# Editing a nanobody against a DUF192 protein

The target is a DUF192 domain-containing protein from Pseudomonadota, or possibly one domain of it.

Target sequence: MTRAGRFGALALAVLWGTASAAASDARLPLRIGPHAFQVELAATPQQRQRGLMGRTHLAADGGMLFVFEQPGRHCFWMHDTPLPLSIAFIDSAGRIASLADMQPRTETPHCPSADVRYALEVRQGEFQRRGITARMQVGGLPQ

Starting nanobody, numbered sequentially along the chain: DVQLVESGGGLVQPGGSLRLSCAASESISSIPMMAWYRQGPGEQRELVAVIMSPDNTYYADSVKGRFTISRDNAKNMVYLLMSNLRPEDTAVYYCNRPGEKPWGQGTQVTVSS

Co-folded model of the target and the binder:
């Protein structure tokens, strides 16, 4: 007489896929003064490297928020990026340090005027059209 | 202008590893982007990797997951750690700033079976 050995092997379900899928599908609402944006998030190294490369369309209130692990002079370029973009460099306190317009498919570096923790890319001209300038506060940033 | 000197190339077997070095003649701490390029026999020079900061890098699809770019601003050095090397990685490797000329002599990497 013995017995059922109930040593089920613990199947380690790696939950990478589900967590990543949920995060990558979410739009993040941001506000700058009276202006609202619904943006994609680039928080992992892979997401930041891809950015908006290859994109041919972006909604007028759309964009991509880049989130860095540490503040720094995080420069950007337009390698493989066909859409004309504007960028707002945002410091750790959530204030816009500087802005730039970026030419499609160029490798010219665009660098912030100060250490930043975030960068927001939108269709070129959308910051100017809305009167968004340096020193303005960005609401809704992830911590 | 900043002079860049590549070194660390050599002959290596497939699956092997190699670390390339790029020594700058001046401080690179104010240079926003540093890059490695390569040119195979009879081919055009192609971009391999770019580093802007430790958490802000770019890799060509052909090397993604196998190569790692890094920079040490205190030593004025840029590195390319190459692992799981393949015969198609055979090329002269160059260090430069994206969009800049001139090119250095490069360092030859040969991956032979």
């Amino acid at each position: 007489m013995t017995r059922a050995g109930r040593f089920g092997a613990l199947a380690l379900a790696v939950l990478w896929g589900t967590a990543s899928a949920a995060a990558s599908d979410a739009r993040l609402p941001l506000r700058i003064g009276p202006h609202a944006f619904q943006v994609e998030l680039a928080a992992t190294p892979q997401q930041r490297q891809r950015g908006l490369m290859g994109r041919t369309h972006l909604a007028a209130d759309g964009g991509m928020l880049f989130v860095f692990e540490q503040p720094g002079r995080h420069c950007f370029w337009m390698h493989d990026t066909p859409l004309p973009l504007s960028i707002a460099f945002i410091d750790s306190a959530g204030r816009i340090a500087s802005l730039a317009d970026m030419q499609p498919r160029t490798e010219t570096p665009h660098c912030p005027s100060a250490d930043v923790r975030y960068a927001l890319e939108v269709r070129q001209g959308e910051f100017q059209r809305r009167g968004i300038t340096a020193r303005m506060q960005v609401g809704g940033l992830p911590q | 202008d900043v002079q860049l000197v590549e070194s660390g190339g050599g002959l290596v077997q497939p699956g092997g590893s190699l670390r390339l070095s790029c020594a700058a003649s001046e401080s690179i701490s104010s240079i926003p982007m540093m890059a490695w390029y390569r040119q195979g026999p009879g081919e055009q020079r192609e971009l391999v990797a770019v580093i802007m900061s430790p958490d802000n890098t770019y890799y060509a699809d052909s090397v993604k997951g196998r190569f790692t770019i890094s920079r040490d601003n205190a030593k004025n050095m840029v590195y390319l750690l190459m692992s799981n090397l393949r015969p198609e990685d055979t090329a002269v490797y160059y260090c430069n700033r994206p969009g800049e000329k001139p090119w250095g002599q490069g360092t030859q990497v040969t991956v032979s079976s």

Every structure and effect described here is computed, and none has been measured.

## The binder's CDR2 and CDR1

Q: In step 1, what impact does T57E have on predicted binding strength?

A: It is essentially unaffected, so the starting design remains the current lead. The edit puts a negative charge in CDR2, but neither version settles into a reliable pose on the target, so there are no contacts to compare.

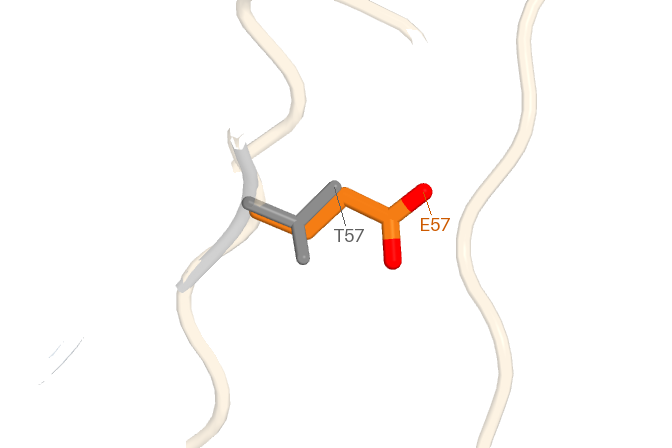
T57E, with no target residue near enough to draw; close-ups show old side chains in gray, new ones in orange and target residues in blue. These views use one predicted model apiece and draw its polar contacts as dashes; the text counts only contacts that most of the models share.

Q: In step 2, does Y59L undermine the current lead's predicted binding?

A: No, it keeps pace, and the edit is not kept. Leucine replaces an aromatic ring and its hydroxyl in CDR2 with a smaller, branched side chain. The binder's placement stays uncertain.

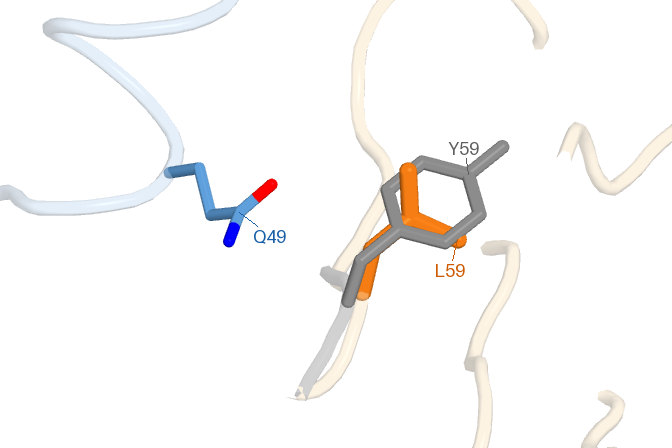
Y59L beside target Q49.

Q: For step 3, could you tell me whether M33I with D55K tends to improve or spoil predicted binding?

A: The pair tends to spoil it and is dropped. A flexible methionine in CDR1 becomes a stiffer isoleucine, while a CDR2 charge flips from negative to positive. With no dependable pose, neither edit can be singled out.

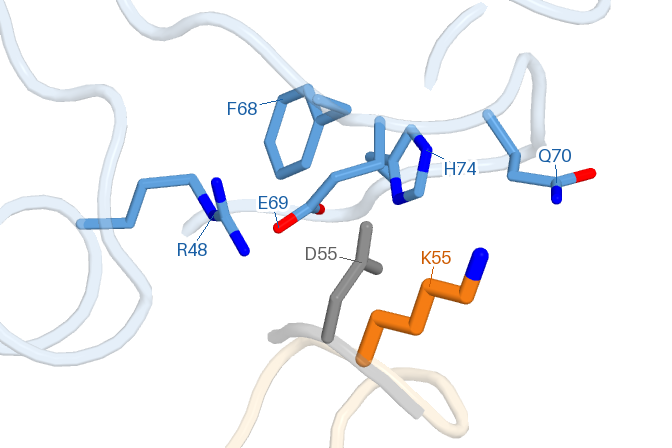
D55K with target R48, F68, E69, Q70 and H74.

Q: In step 4, how does S53G affect modelled binding strength?

A: It hardly changes, and the current lead stands. Glycine removes a hydroxyl from CDR2 and frees the backbone, but the model still cannot place the binder with confidence.

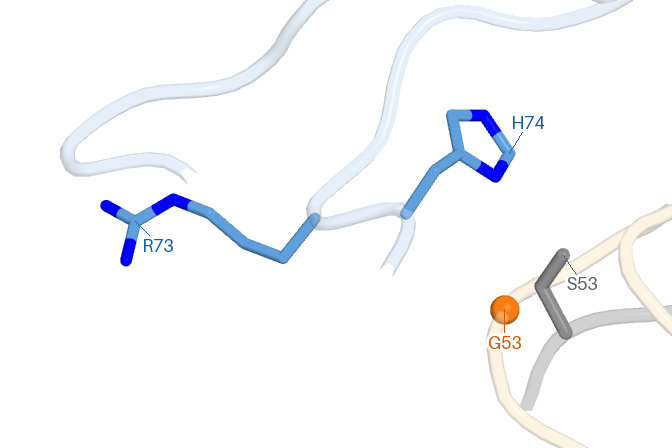
S53G near target R73 and H74.

Q: In step 5, do N56W and Y58N together undermine predicted binding?

A: No, they keep pace, and neither is carried forward. CDR2 gains a large ring at one position and loses one at another. The effects could be small or could cancel, and without a settled pose we cannot tell.

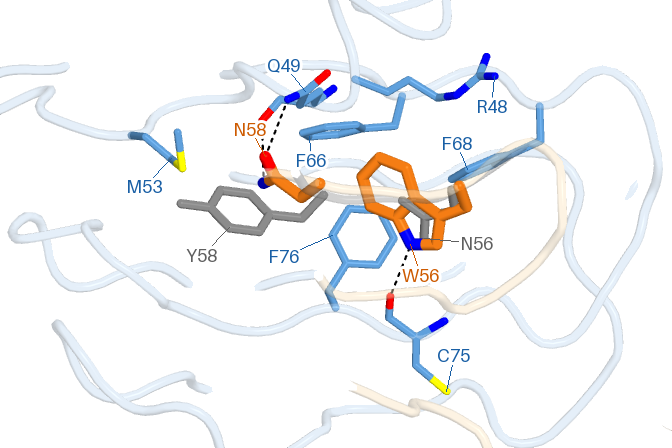
N56W and Y58N among target residues including R48, Q49, M53, F68 and C75.

Q: In step 6, is V50I expected to improve or spoil binding?

A: It is expected to spoil it, so V50 stays. Isoleucine adds just one carbon at the start of CDR2. Space may be tight there, but that is a guess, since neither design has a trustworthy pose.

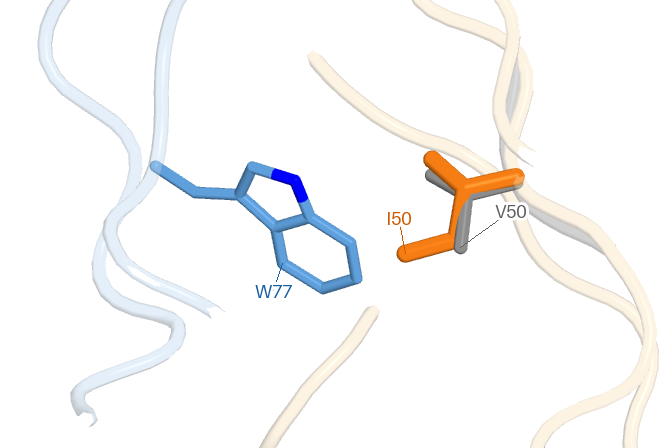
V50I beside target W77.

Q: In step 7, what impact do V50K and Y59D have on computed binding strength?

A: It decreases, and both edits are discarded. Two uncharged CDR2 residues become charged, and the pose remains unresolved. Both replacements tried for V50 are larger than valine, which fits the idea of limited room, although Y59D could also be responsible here.

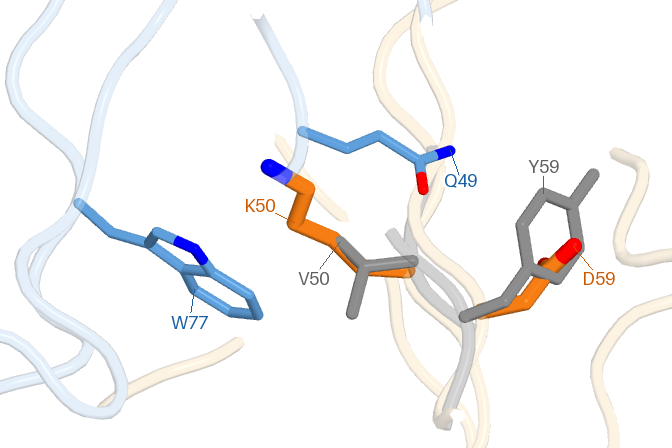
V50K and Y59D with target Q49 and W77.

Q: In step 8, does N56D undermine the current lead's predicted binding?

A: No, it keeps pace, and the starting design is still the current lead. Aspartate has nearly the shape of asparagine, so this CDR2 edit mainly adds a charge. No clear pose emerges.

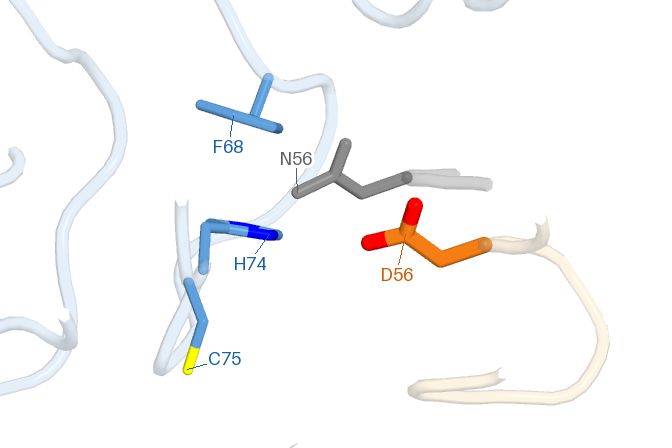
N56D near target F68, H74 and C75.

## The binder's CDR2 and CDR3

Q: For step 9, could you say whether D55E with G99A tends to improve or spoil predicted binding?

A: The pair tends to improve it and gives a new current lead, with a pose clear enough to read. In CDR2, E55 packs against target F68 and E69 and hydrogen bonds to the backbone of target E69 and Q70. It also makes a backbone hydrogen bond with target R48. In CDR3, A99 only grazes target E107.

Glutamate is one carbon longer than aspartate, and that reach may let it meet the target loop, despite the like charge of E69 close by. The contacts point toward E55, but alanine could also help by stiffening CDR3, so the credit stays with the pair.

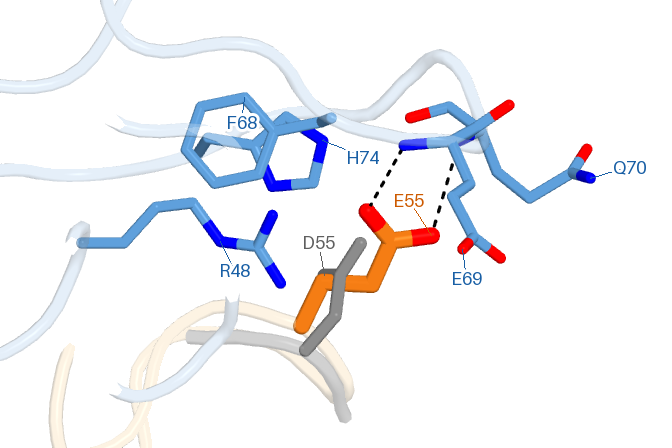
D55E with target R48, F68, E69, Q70 and H74.

Q: In step 10, how does E55K affect predicted binding strength?

A: It decreases, and E55 stays. The pose becomes uncertain again, so none of the glutamate's contacts with target R48 and the F68 to Q70 stretch can be counted on.

Lysine might look like a good partner for target E69. However, it cannot accept hydrogen bonds from backbone NH groups as a carboxylate can, and it would bring a positive charge toward target R48. Those costs plausibly dominate, which also fits the setback with D55K in step 3.

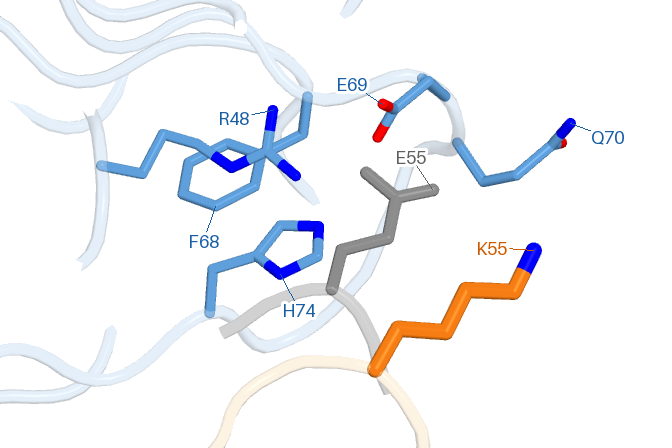
E55K with target R48, F68, E69, Q70 and H74.

Q: In step 11, do Y58H and P98K undermine what the current lead does well in the model?

A: Yes, they undermine it, and both are dropped. In the current lead, Y58 of CDR2 rests against target Q49, M53, W77 and H79, while P98 of CDR3 just brushes target E107. The edited binder has no reliable pose. Histidine may be too small and polar to cover the tyrosine's patch, but the lysine could also be at fault, even with an acidic residue nearby.

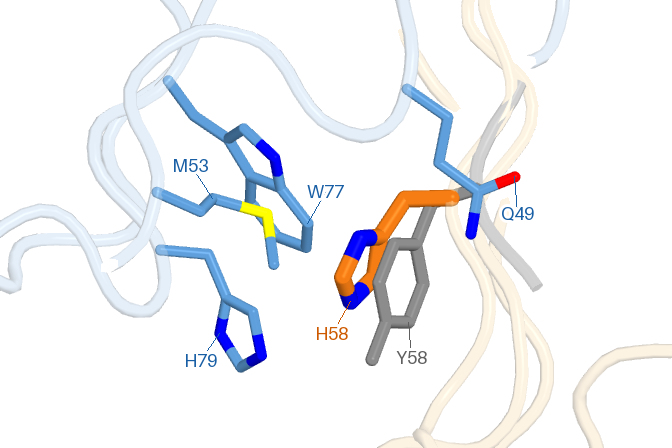
Y58H with target Q49, M53, W77 and H79.

Q: In step 12, is P98V expected to improve or spoil binding?

A: It is expected to improve it, and this design becomes the current lead. Where proline made only a glancing contact with target E107, valine packs against it. Elsewhere, binder E55 gains a salt bridge with target R48. A compact, branched side chain seems to fit here, and releasing proline's backbone constraint may help the whole binder settle.

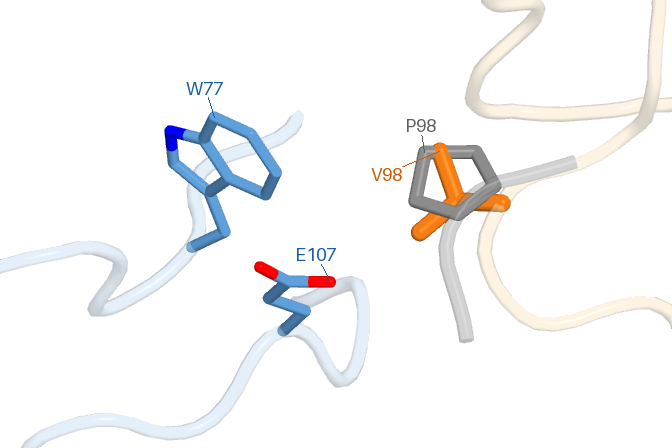
P98V with target W77 and E107.

## Along the binder's CDR2 and neighbouring loops

Q: In step 13, what impact do S53F and Y58L have on modelled binding strength?

A: It falls sharply, and the current lead stands. Before the edits, binder S53 hydrogen bonds to target H74, while binder Y58 packs against target M53, W77 and H79 and hydrogen bonds to H79. Afterward, the binder can no longer be placed reliably.

Neither new side chain can form those hydrogen bonds. Phenylalanine may also crowd the serine's site, and leucine lacks tyrosine's flat face. The loss cannot be divided between the two edits.

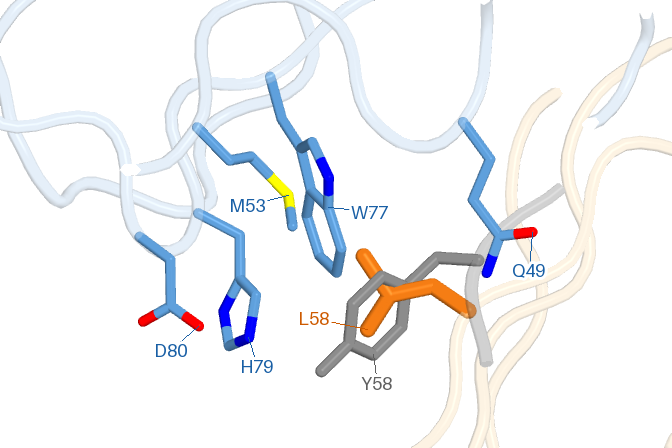
Y58L with target Q49, M53, W77, H79 and D80.

Q: In step 14, does T57L undermine the current lead's predicted binding?

A: No, it builds on it by a wide margin and becomes the current lead. Threonine and leucine both make only faint contact with target Q49. Elsewhere, binder E55 gains packing against target H74, and binder P32 loses its packing against target C75.

These small shifts do not explain so large a gain. Leucine may steady CDR2 in a useful shape. Glutamate brought no such benefit in step 1, although that was in a design with no settled pose.

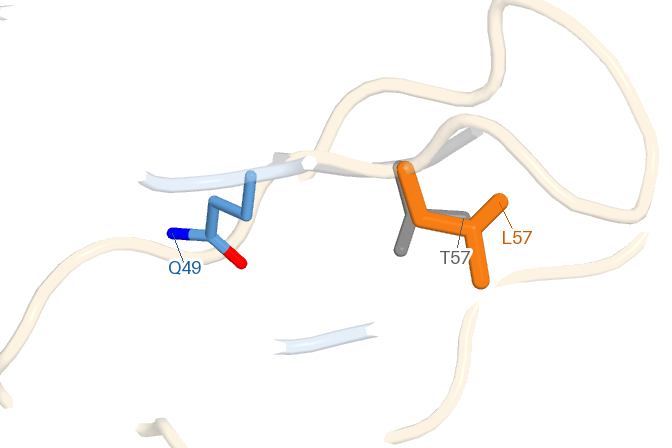
T57L beside target Q49.

Q: For step 15, could you tell me whether M33I with Y58Q tends to improve or spoil predicted binding?

A: The pair spoils it badly and is discarded. Binder M33 packs against target W77 and P109, whereas I33 keeps P109 but trades W77 for C75. Binder Q58 still meets target Q49 and W77 and forms a hydrogen bond to W77, but it loses the tyrosine's packing on target M53 and H79 and its hydrogen bond to H79.

New contacts from binder L47 to target H79 and from binder M52 to target F76 do not compensate. The likely cost is a poorer fit around target W77, to which either edit could contribute.

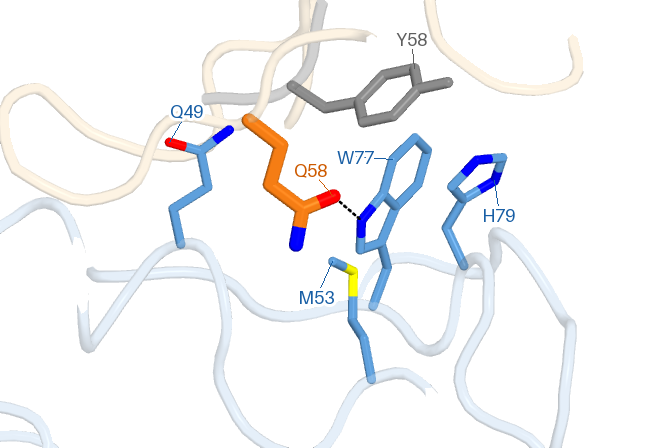
Y58Q with target Q49, M53, W77 and H79.

Q: In step 16, how do Y59F and K101S affect predicted binding strength?

A: It is essentially unaffected, and the edits are not kept. Binder F59 retains the backbone hydrogen bond that Y59 makes with target Q49, so the tyrosine hydroxyl appears dispensable. In CDR3, neither K101 nor S101 makes lasting contact with the target.

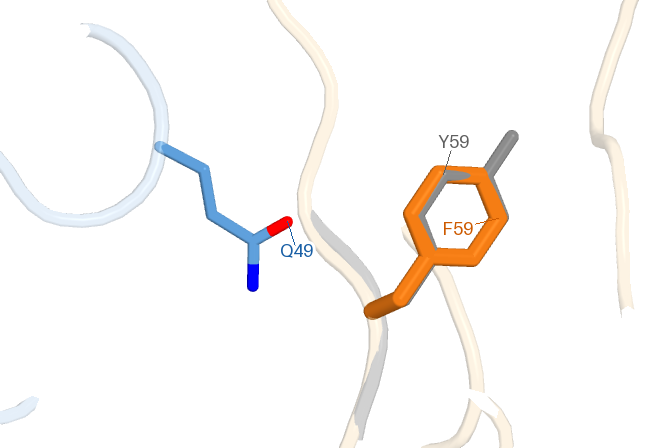
Y59F beside target Q49.

## The whole interface

The best design is the one from step 14, carrying D55E, T57L, P98V and G99A. It has a confidently modelled interface and is predicted to bind far better than the start.

Final sequence: DVQLVESGGGLVQPGGSLRLSCAASESISSIPMMAWYRQGPGEQRELVAVIMSPENLYYADSVKGRFTISRDNAKNMVYLLMSNLRPEDTAVYYCNRVAEKPWGQGTQVTVSS

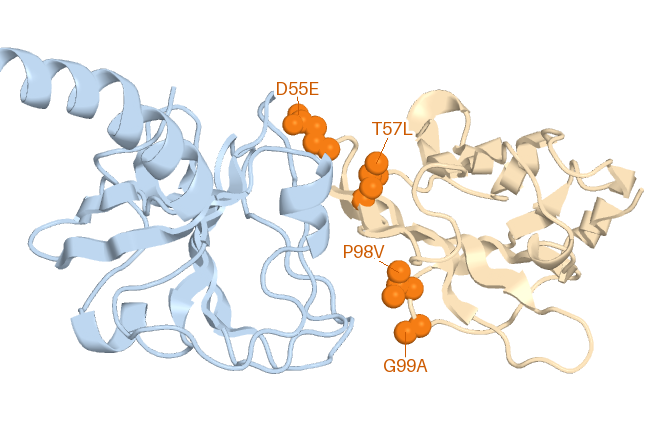
The final complex, with the target in pale blue, the binder in pale orange and the side chains that differ from the start as orange spheres.

The predictions favor a close, largely nonpolar fit around target W77, supplied by binder M33, V50, M52, Y58, V98 and framework L47. Tyrosine looks well suited to position 58, where it also covers target Q49, M53 and H79 and hydrogen bonds to H79, though it was never changed alone. Valine is preferred to proline at 98, against target E107, and binder P32 and M33 extend the packing to target P109.

On the polar side, the predictions favor glutamate at binder position 55, where it pairs with R48 in a target helix and reaches the loop backbone at E69 and Q70. Small polar neighbours support it, with binder S53 bonding to target H74 and binder N56 to the backbone of target C75. Leucine is favored at 57 despite having little direct contact, while positions 59 and 101 appear more tolerant.

The predictions argue against lysine at 55 and a larger side chain at 50. Less certainly, because these edits came in pairs, they also discourage isoleucine at 33, a bulky ring at 53, lysine at 98 and giving up the tyrosine at 58.